# Reading mutations at an antibody interface with a Streptomyces zinc-finger protein

## The starting design and how it sits

The starting design is an antibody Fv modelled against a Streptomyces protein annotated as containing a transcription factor zinc-finger domain.

Target sequence: MSQTPDFLDGNAAAGELQSVFGTDMTMASGRCRGCDEEMVLAQAHAYLGGPGMVLRCPGCEGVLMRLVRSPSQMWLDAGGLAYVQMPVPA

Starting Fv: VH: EVQLVESGPALVKPTQTLTLTCSFSGFSVSDGVLLVSWIRQPPGKALEWLALIDLDEDSNYITYSSSLKTRLTISKDTSKSQVVLTMTNMDPVDTATYYCARFALQPETFSFAYDLWGRGTLVTVSS VL: QPVLTQPPSASGTPGQRVTISCSGSSSNIGAFGVSWYQQVPGTAPKLLIYGDDERASGVPDRFSGSKSATSASLAISGLQSEDEADYYCAARDLGRNPRVVFGGGTKLTVL

Predicted complex (target, then binder):
């Protein structure tokens, strides 16, 4: 294996994604708008550092998703994904 | 008016502990995603980031400059609208203007920026 | 040594366009945006640009910003004598040691 990366895999974002979508999203899949790569979100590169997170495409490092929350609000940017395929929530 | 005001001693002797207080007013900690940093600037030199603390009462998020973290403690008292920095074992090289600044989410761009700065307080470390 | 690299100085004559670069990485410039600060000697810094390219309130439109995946640029068109100041870029770094990083600053001289 190579050097220690500056990111975590998408499993590190599992709790944040579940809080947004209401279901476990780690095996959900999506398509990067920047390079058309399809991936399971667990394969995305997660950047967690204080308030908010960024998920990046494992192939091109394009931003797929950003989430930031405050005491009363959250903001989600998913503009880097063409779609997300996810399990039906309970 | 929205403002931050730094307070603390202007002169500190080597080895002493510096305590600086940032008093904020004109905004509520629930008005967005709001954090506070301490940032210093030695005379004629670049800005140096020291620490960051989330003002959200439910957050324990704190991060420090890696080179100074053993000397720094940042804390908040949101009931007093204050953020406090302590820095131990002061040395003449720590002479600088110390700023507190609000680090805030700009939601329309999904970005963070220091959108509010105090005027700074000069701390001189000398025997 | 700063994580974000800026040229230590820049210069121009009144009316010209000057650019100031800021080189970083995808873990900082590419994460939650780049901001730019102006510091007139003897004063606190003030926000000029946030979110890579948005001007803060009251900032003239001759100030503009741009960004790539790992670098950013501040441009000042129609250079004026009051633009003589120090300019800093900053970004969140979400790498292994999450923090806020500043560039080393660029001293702009108006000739």
């Amino acid at each position: 294996m190579s050097q220690t990366p500056d990111f975590l895999d998408g499993n590190a974002a599992a709790g944040e994604l579940q809080s947004v979508f209401g279901t476990d999203m780690t095996m959900a899949s999506g398509r990067c708008r920047g390079c058309d790569e399809e991936m399971v979100l667990a394969q995305a590169h997660a950047y967690l550092g204080g308030p908010g997170m960024v998920l990046r495409c494992p192939g091109c490092e394009g931003v797929l998703m950003r989430l930031v929350r405050s005491p009363s609000q959250m903001w989600l940017d998913a503009g880097g994904l063409a779609y997300v395929q996810m399990p039906v929530p309970a | 008016e929205v403002q931050l005001v730094e307070s603390g001693p202007a002169l500190v002797k080597p080895t002493q502990t510096l305590t600086l207080t940032c008093s904020f007013s004109g905004f509520s900690v629930s008005d967005g995603v709001l954090l506070v940093s301490w940032i210093r600037q030695p005379p004629g030199k670049a800005l140096e980031w020291l620490a960051l603390i989330d003002l959200d009462e439910d957050s324990n998020y704190i991060t420090y400059s890696s080179s100074l973290k053993t000397r720094l403690t940042i804390s908040k008292d949101t009931s007093k609208s204050q953020v406090v920095l302590t820095m131990t074992n002061m040395d003449p090289v720590d002479t600088a203007t110390y700023y507190c600044a609000r680090f805030a989410l700009q939601p329309e761009t999904f970005s963070f920026a220091y959108d509010l700065w105090g005027r700074g307080t000069l701390v001189t470390v000398s025997s | 040594q700063p994580v974000l690299t800026q040229p230590p100085s820049a210069s121009g004559t009144p009316g010209q366009r000057v650019t100031i670069s800021c080189s970083g990485s995808s873990s900082n410039i590419g994460a939650f945006g780049v901001s730019w600060y102006q510091q007139v000697p003897g004063t606190a810094p003030k926000l000029l640009i946030y979110g890579d390219d948005e001007r803060a309130s009251g900032v003239p439109d001759r100030f503009s910003g741009s960004k790539s995946a790992t670098s950013a640029s501040l441009a000042i068109s129609g250079l004026q004598s009051e633009d003589e100041a120090d300019y800093y870029c900053a970004a969140r770094d979400l790498g292994r040691n999450p923090r806020v990083v500043f560039g080393g600053g660029t001293k702009l001289t108006v000739l």

Residues are numbered sequentially along each chain, not by an antibody scheme. Every structure and outcome here is a prediction, and none has been checked by experiment.

The heavy chain covers a largely nonpolar patch around target P51, V68 and W75. Its CDR-H3 loop supplies L105, P107, F110 and F112, while heavy-chain V33, L35 and Y61 gather around P51. Light-chain F32 lies across target G52, V54, R66 and V68, and the nearby CDR-L1 backbone hydrogen-bonds to target R56. In CDR-L3, light-chain R92 and L94 meet the target stretch from Y47 to V54, and light-chain R96 reaches the target's N-terminal loop.

## Heavy-chain L105F

Heavy-chain L105 rests on target V68 and W75. Replacing it with phenylalanine is computed to be favorable, and this mutant becomes the working design.

F105 keeps both partners, while heavy-chain V33 gains contact with W75 and light-chain S27 with target Y47. The broad aromatic ring probably fills the space beside the tryptophan more fully than leucine does.

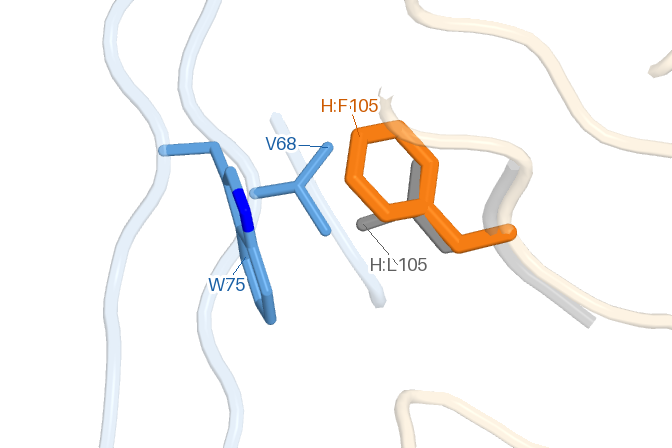
Heavy-chain L105F beside target V68 and W75, with the old side chain gray, the new one orange and target residues blue. The close-ups each come from a single predicted structure, whose polar contacts are dashed; a bond that most other predictions lack is treated as absent in the text.

## Light-chain L94W

In the working design, light-chain L94 touches target Y47 and G49. Tryptophan here is computed to be neutral, so leucine stays.

W94 additionally reaches target L48, G52 and V54. Other contacts disappear, including heavy-chain F112 against target P51 and the hydrogen bond from the light-chain G30 backbone to target R56. The local gain may be offset by disturbance to the neighboring loops.

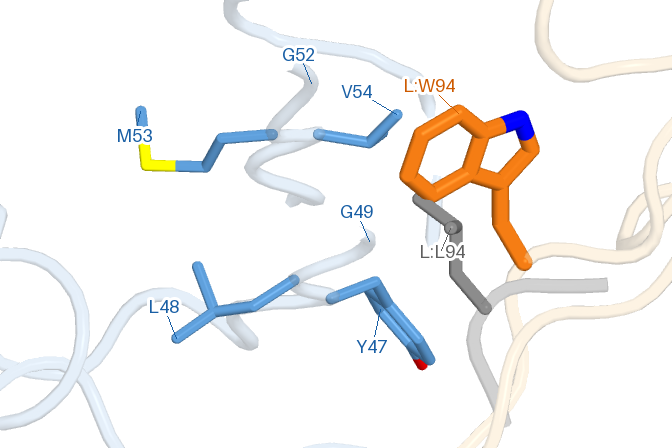
Light-chain L94W with target Y47, L48, G49, G52 and V54.

## Heavy-chain F110R

Heavy-chain F110 spans target R66, V68, W75, L76 and D77, and its backbone hydrogen-bonds to R66. The arginine mutant is computed to be strongly unfavorable and is dropped.

The prediction yields no reliable placement, so there are no new contacts to interpret. Although arginine might seem a good partner for D77, it likely gives up the ring's nonpolar packing while bringing a positive charge close to R66.

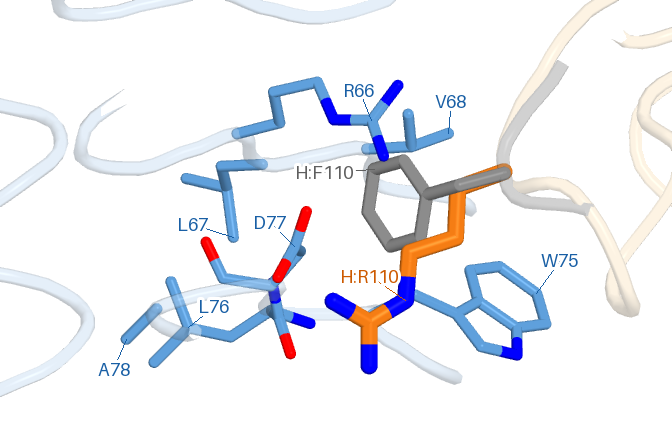
Heavy-chain F110R, overlaid on the earlier design's pose, with target R66, V68, W75 and D77.

## Heavy-chain Y61L + F110L

Heavy-chain Y61 lies against target G50 and P51 and hydrogen-bonds to the G50 backbone, while F110 bridges the strands bearing target R66 and W75. Changing both to leucine is computed to be unfavorable, and neither mutation is kept.

L61 retains the packing but cannot make the hydrogen bond. L110 reaches only W75 and D77 and loses its backbone bond to R66. The reduced coverage at 110 is a plausible cause, though either mutation could contribute.

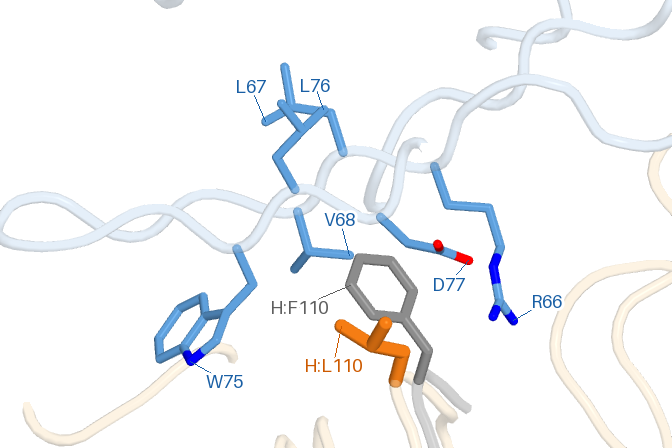
Heavy-chain F110L among target R66, V68, W75 and D77.

## Light-chain F32V

The ring of light-chain F32 covers target G52, V54, R66 and V68. Shrinking it to valine is computed to be unfavorable, leaving the working design unchanged.

V32 makes no consistent target contact, and the backbone of its neighbor A31 loses a hydrogen bond to target R66. Valine appears too short to reach this surface.

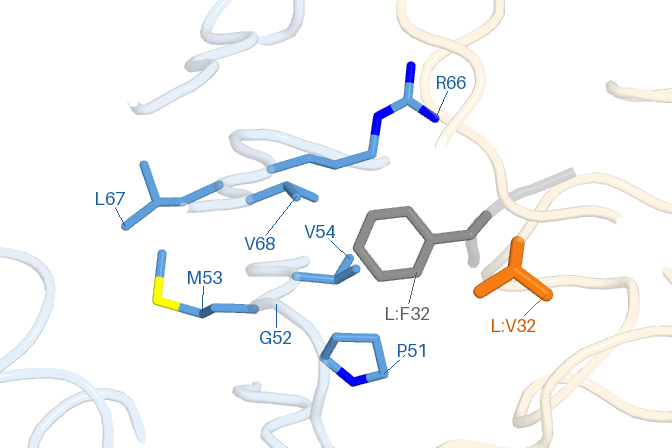
Light-chain F32V facing target G52, V54, R66 and V68.

## Heavy-chain F112I + light-chain A31Y

Heavy-chain F112 touches target P51 and V68, whereas light-chain A31 contributes only its backbone bond to target R66. Together the mutations are computed to be unfavorable and are set aside.

Y31 adds packing against target Y47, V54 and R56, but I112 loses V68. Hydrogen bonds from light-chain G30 to target R56 and from light-chain R92 to target P51 also vanish. The cost could come from the missing ring at 112, crowding by the tyrosine, or both.

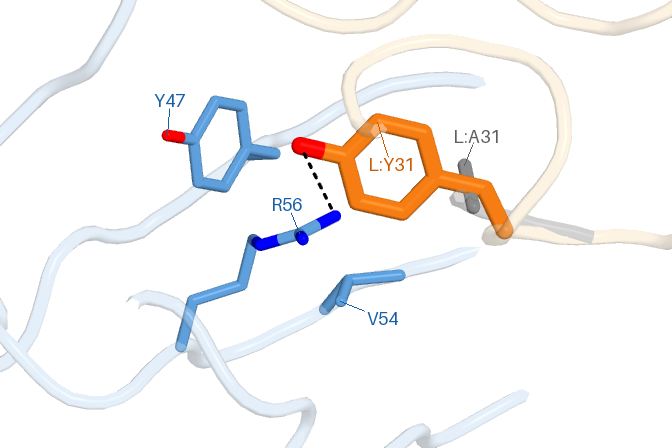
Light-chain A31Y near target Y47, V54 and R56.

## Heavy-chain F110I + light-chain F32E

These two phenylalanines, one from each chain, both contact target R66 and V68. The double mutant is computed to be strongly unfavorable, so both rings remain.

I110 holds on to target R66 and D77 but leaves V68, W75 and L76. E32 only grazes R66, despite their opposite charges. Removing nonpolar cover from both sides of V68 probably explains the large loss, although the share due to each mutation is unknown.

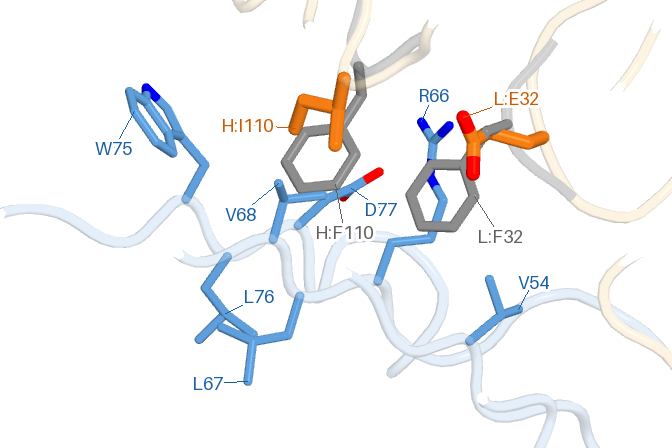
Heavy-chain F110I + light-chain F32E with target V54, R66, V68, W75 and D77.

## Light-chain S27A

Light-chain S27 sits against target Y47. Removing its hydroxyl is computed to make no appreciable difference, and serine is retained.

A27 has no persistent contact with the target, which suggests that the serine's contact with Y47 is worth little.

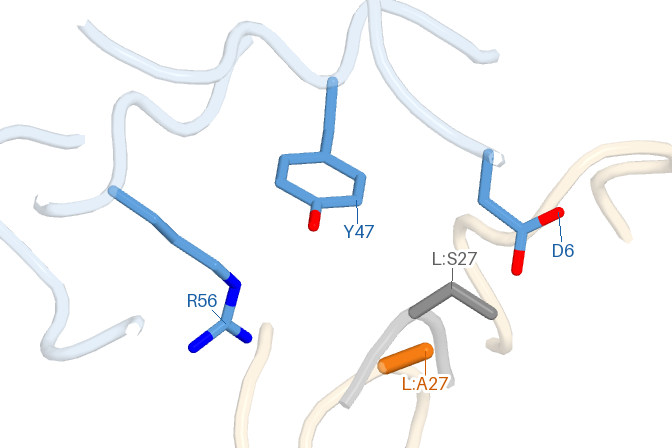
Light-chain S27A with target D6, Y47 and R56.

## Heavy-chain F105I

Heavy-chain F105 lies against target V68 and W75. Isoleucine in its place is computed to be strongly unfavorable, and the working design keeps phenylalanine.

I105 touches only V68. Heavy-chain V33 also loses W75, and the backbones of heavy-chain F110 and light-chain A31 both lose their bonds to target R66. Leucine, the same size as isoleucine, does reach W75, so shape seems to matter. Branching next to the backbone may keep the side chain from the tryptophan and unsettle the loop.

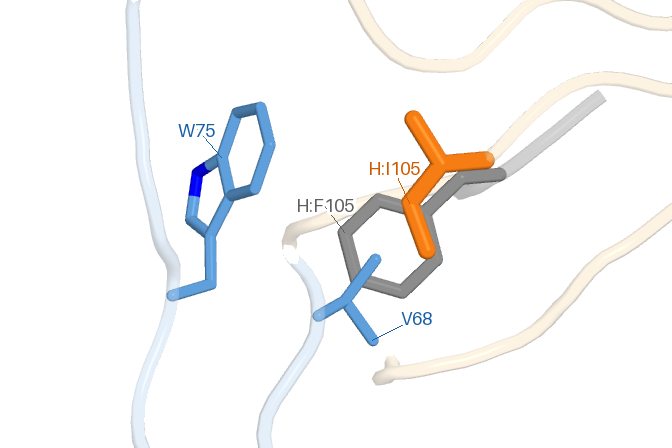
Heavy-chain F105I next to target V68 and W75.

## Light-chain A31G

Light-chain A31 engages target R66 through its backbone. The glycine mutant is computed to be neutral and is not carried forward.

G31 makes the same hydrogen bond, which needs no side chain. The alanine methyl group apparently adds little.

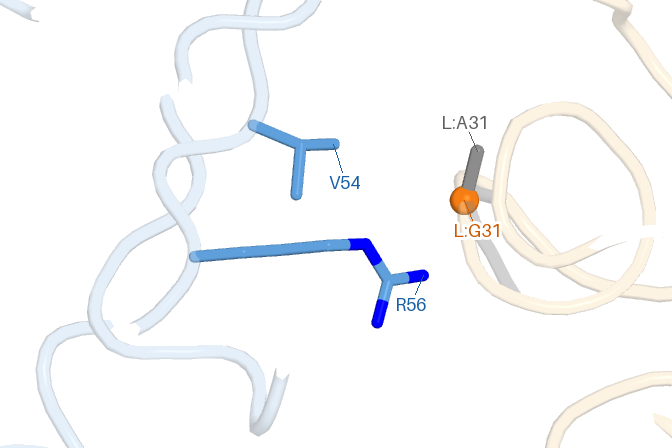
Light-chain A31G near target V54 and R56.

## Light-chain R92W

Light-chain R92 hydrogen-bonds to the backbone of target G49, G50 and P51 and leans on the P51 ring. The change to tryptophan is computed to be favorable and joins L105F in the working design.

W92 gives up those hydrogen bonds and lies against G49 and P51. Light-chain R96 gains a backbone-to-backbone bond with target D6, while light-chain L94 and P98 leave G49 and heavy-chain F112 leaves P51. A glycine- and proline-rich turn offers an accessible surface for a flat ring. Tryptophan may also avoid the cost of stripping water from a charged arginine.

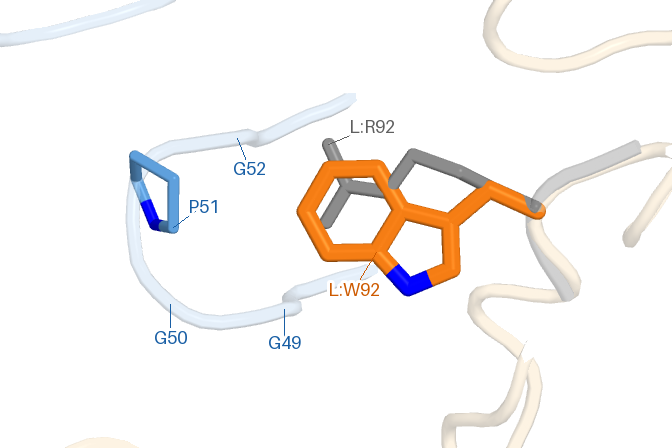
Light-chain R92W at target G49, G50, P51 and G52.

## Heavy-chain D58E + light-chain A31L

Heavy-chain D58, in CDR-H2, has no stable target contact, and light-chain A31 has only its backbone bond to target R66. This pair is computed to be favorable, and both mutations enter the working design.

E58 likewise makes no lasting contact. L31 keeps the backbone bond and adds packing against target Y47 and V54. Heavy-chain F110 gains target L67, and a backbone bond to target R56 shifts from light-chain G30 to I29. The contacts suggest that leucine fills a nonpolar space alanine leaves open, but without single mutants neither change can be given the credit.

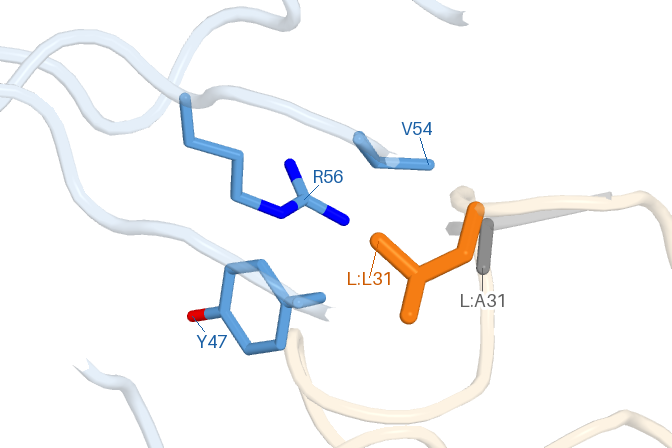
Light-chain A31L beside target Y47, V54 and R56.

## Light-chain G30A + L94Y

Light-chain G30 only brushes target R56 and V63, and L94 now rests on target Y47 and L48. The combination is computed to be unfavorable and is discarded.

A30 remains as marginal as glycine. Y94 extends to target G49 and G52 and hydrogen-bonds to the G49 backbone. However, light-chain S27 loses target D6 and Y47, and light-chain I29 loses its bond to R56. Added bulk at either position may displace CDR-L1.

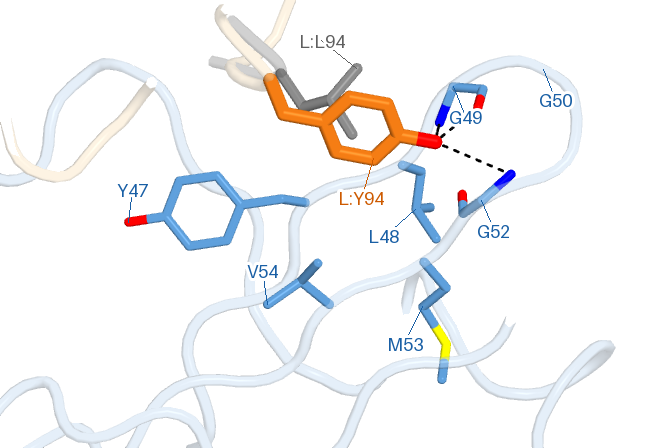
Light-chain L94Y with target Y47, L48, G49 and G52.

## Light-chain F32L

Light-chain F32 now contacts target G52, M53, V54, R66 and V68. Leucine is computed to be about equivalent, so the working design stays as it is.

L32 touches only V54, and the contacts do not explain why so much can be lost at so little cost. Leucine may retain just enough reach where valine has none. The neighboring L31, absent from the valine mutant, may also compensate.

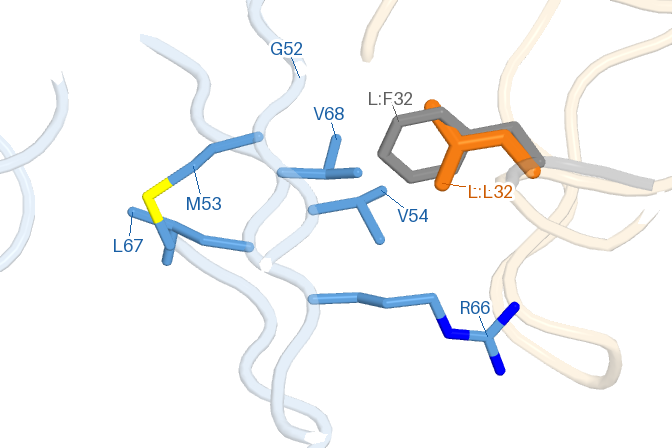
Light-chain F32L facing target G52, M53, V54, R66 and V68.

## Light-chain L94Y

Light-chain L94, against target Y47 and L48, becomes tyrosine while G30 is left in place. On its own the mutation is computed to be unfavorable, and it is not adopted.

Y94 contacts target Y47 and V54 and bonds to the G49 backbone. Light-chain S27 again loses target D6 and Y47, and heavy-chain D56 loses target P71. Tyrosine thus carries a cost without G30A. As with the neutral tryptophan in an earlier background, a large ring here seems to gain local contacts at the expense of others.

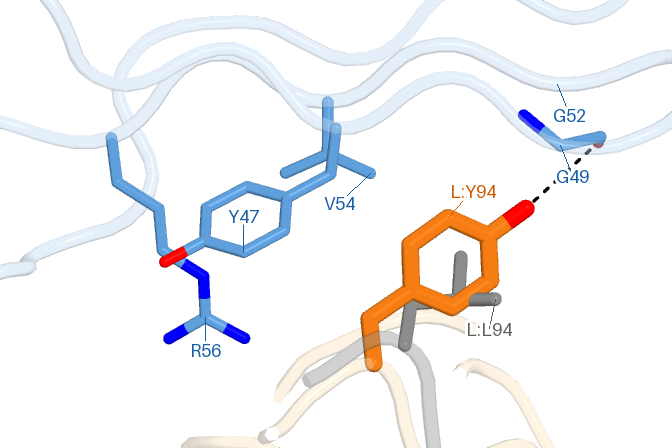
Light-chain L94Y, with the old binder overlaid on the new pose, near target Y47, G49 and V54.

## Light-chain S26N

Light-chain S26 hydrogen-bonds through its backbone to target R56. Asparagine is computed to be neutral, and serine stays.

N26 preserves that bond and adds contact with target R56 and E61. These polar side chains are probably about as well served by water, so the extra contact brings little.

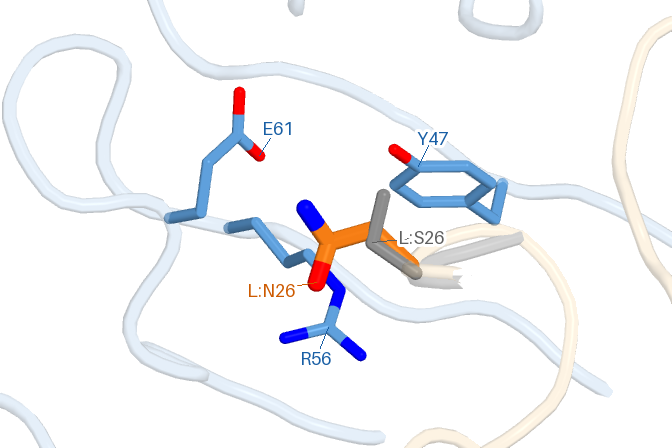
Light-chain S26N with target Y47, R56 and E61.

## The resulting design

The best design overall carries heavy-chain D58E + L105F and light-chain A31L + R92W. It is computed to be far more favorable than the start, and its interface is predicted with confidence.

Final Fv: VH: EVQLVESGPALVKPTQTLTLTCSFSGFSVSDGVLLVSWIRQPPGKALEWLALIDLDEESNYITYSSSLKTRLTISKDTSKSQVVLTMTNMDPVDTATYYCARFAFQPETFSFAYDLWGRGTLVTVSS VL: QPVLTQPPSASGTPGQRVTISCSGSSSNIGLFGVSWYQQVPGTAPKLLIYGDDERASGVPDRFSGSKSATSASLAISGLQSEDEADYYCAAWDLGRNPRVVFGGGTKLTVL

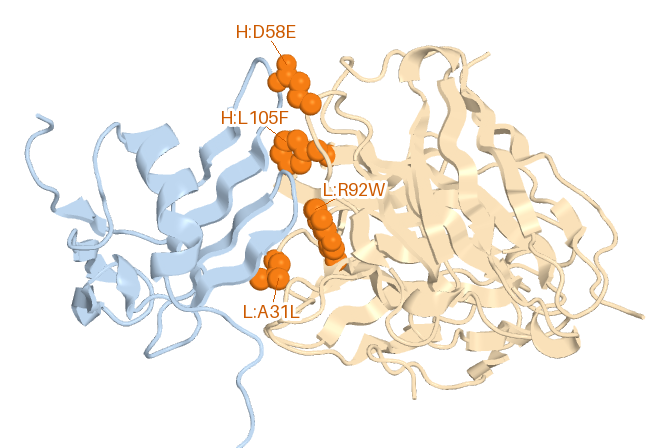
The whole final complex, with the target pale blue, the binder pale orange and side chains that differ from the start as orange spheres.

## What this target wants from a binder

The predictions favor aromatic cover over the target's V68 and W75 patch. Phenylalanine is the best residue tried at heavy-chain 105, and every mutant that replaces heavy-chain F110 fares worse, though only arginine is tested alone. At the target's G49 to P51 turn, they favor tryptophan at light-chain 92 over a hydrogen-bonding arginine.

Near target V54, light-chain 32 is predicted to need a nonpolar side chain with reach, either phenylalanine or, at least alongside L31, leucine. Leucine at light-chain 31 appears to suit target Y47 and V54, with the caveat that it arrives together with heavy-chain D58E. Leucine also suffices at light-chain 94. The favored designs keep binder backbone hydrogen bonds to target R56 and R66, while the small changes tried at light-chain 26 and 27 matter little.

The predictions argue against isoleucine at heavy-chain 105, valine at light-chain 32, tyrosine at light-chain 94, and charged residues in place of the central rings. Added contacts alone do not ensure better predicted binding, so each gain has to be weighed against what the rest of the interface loses.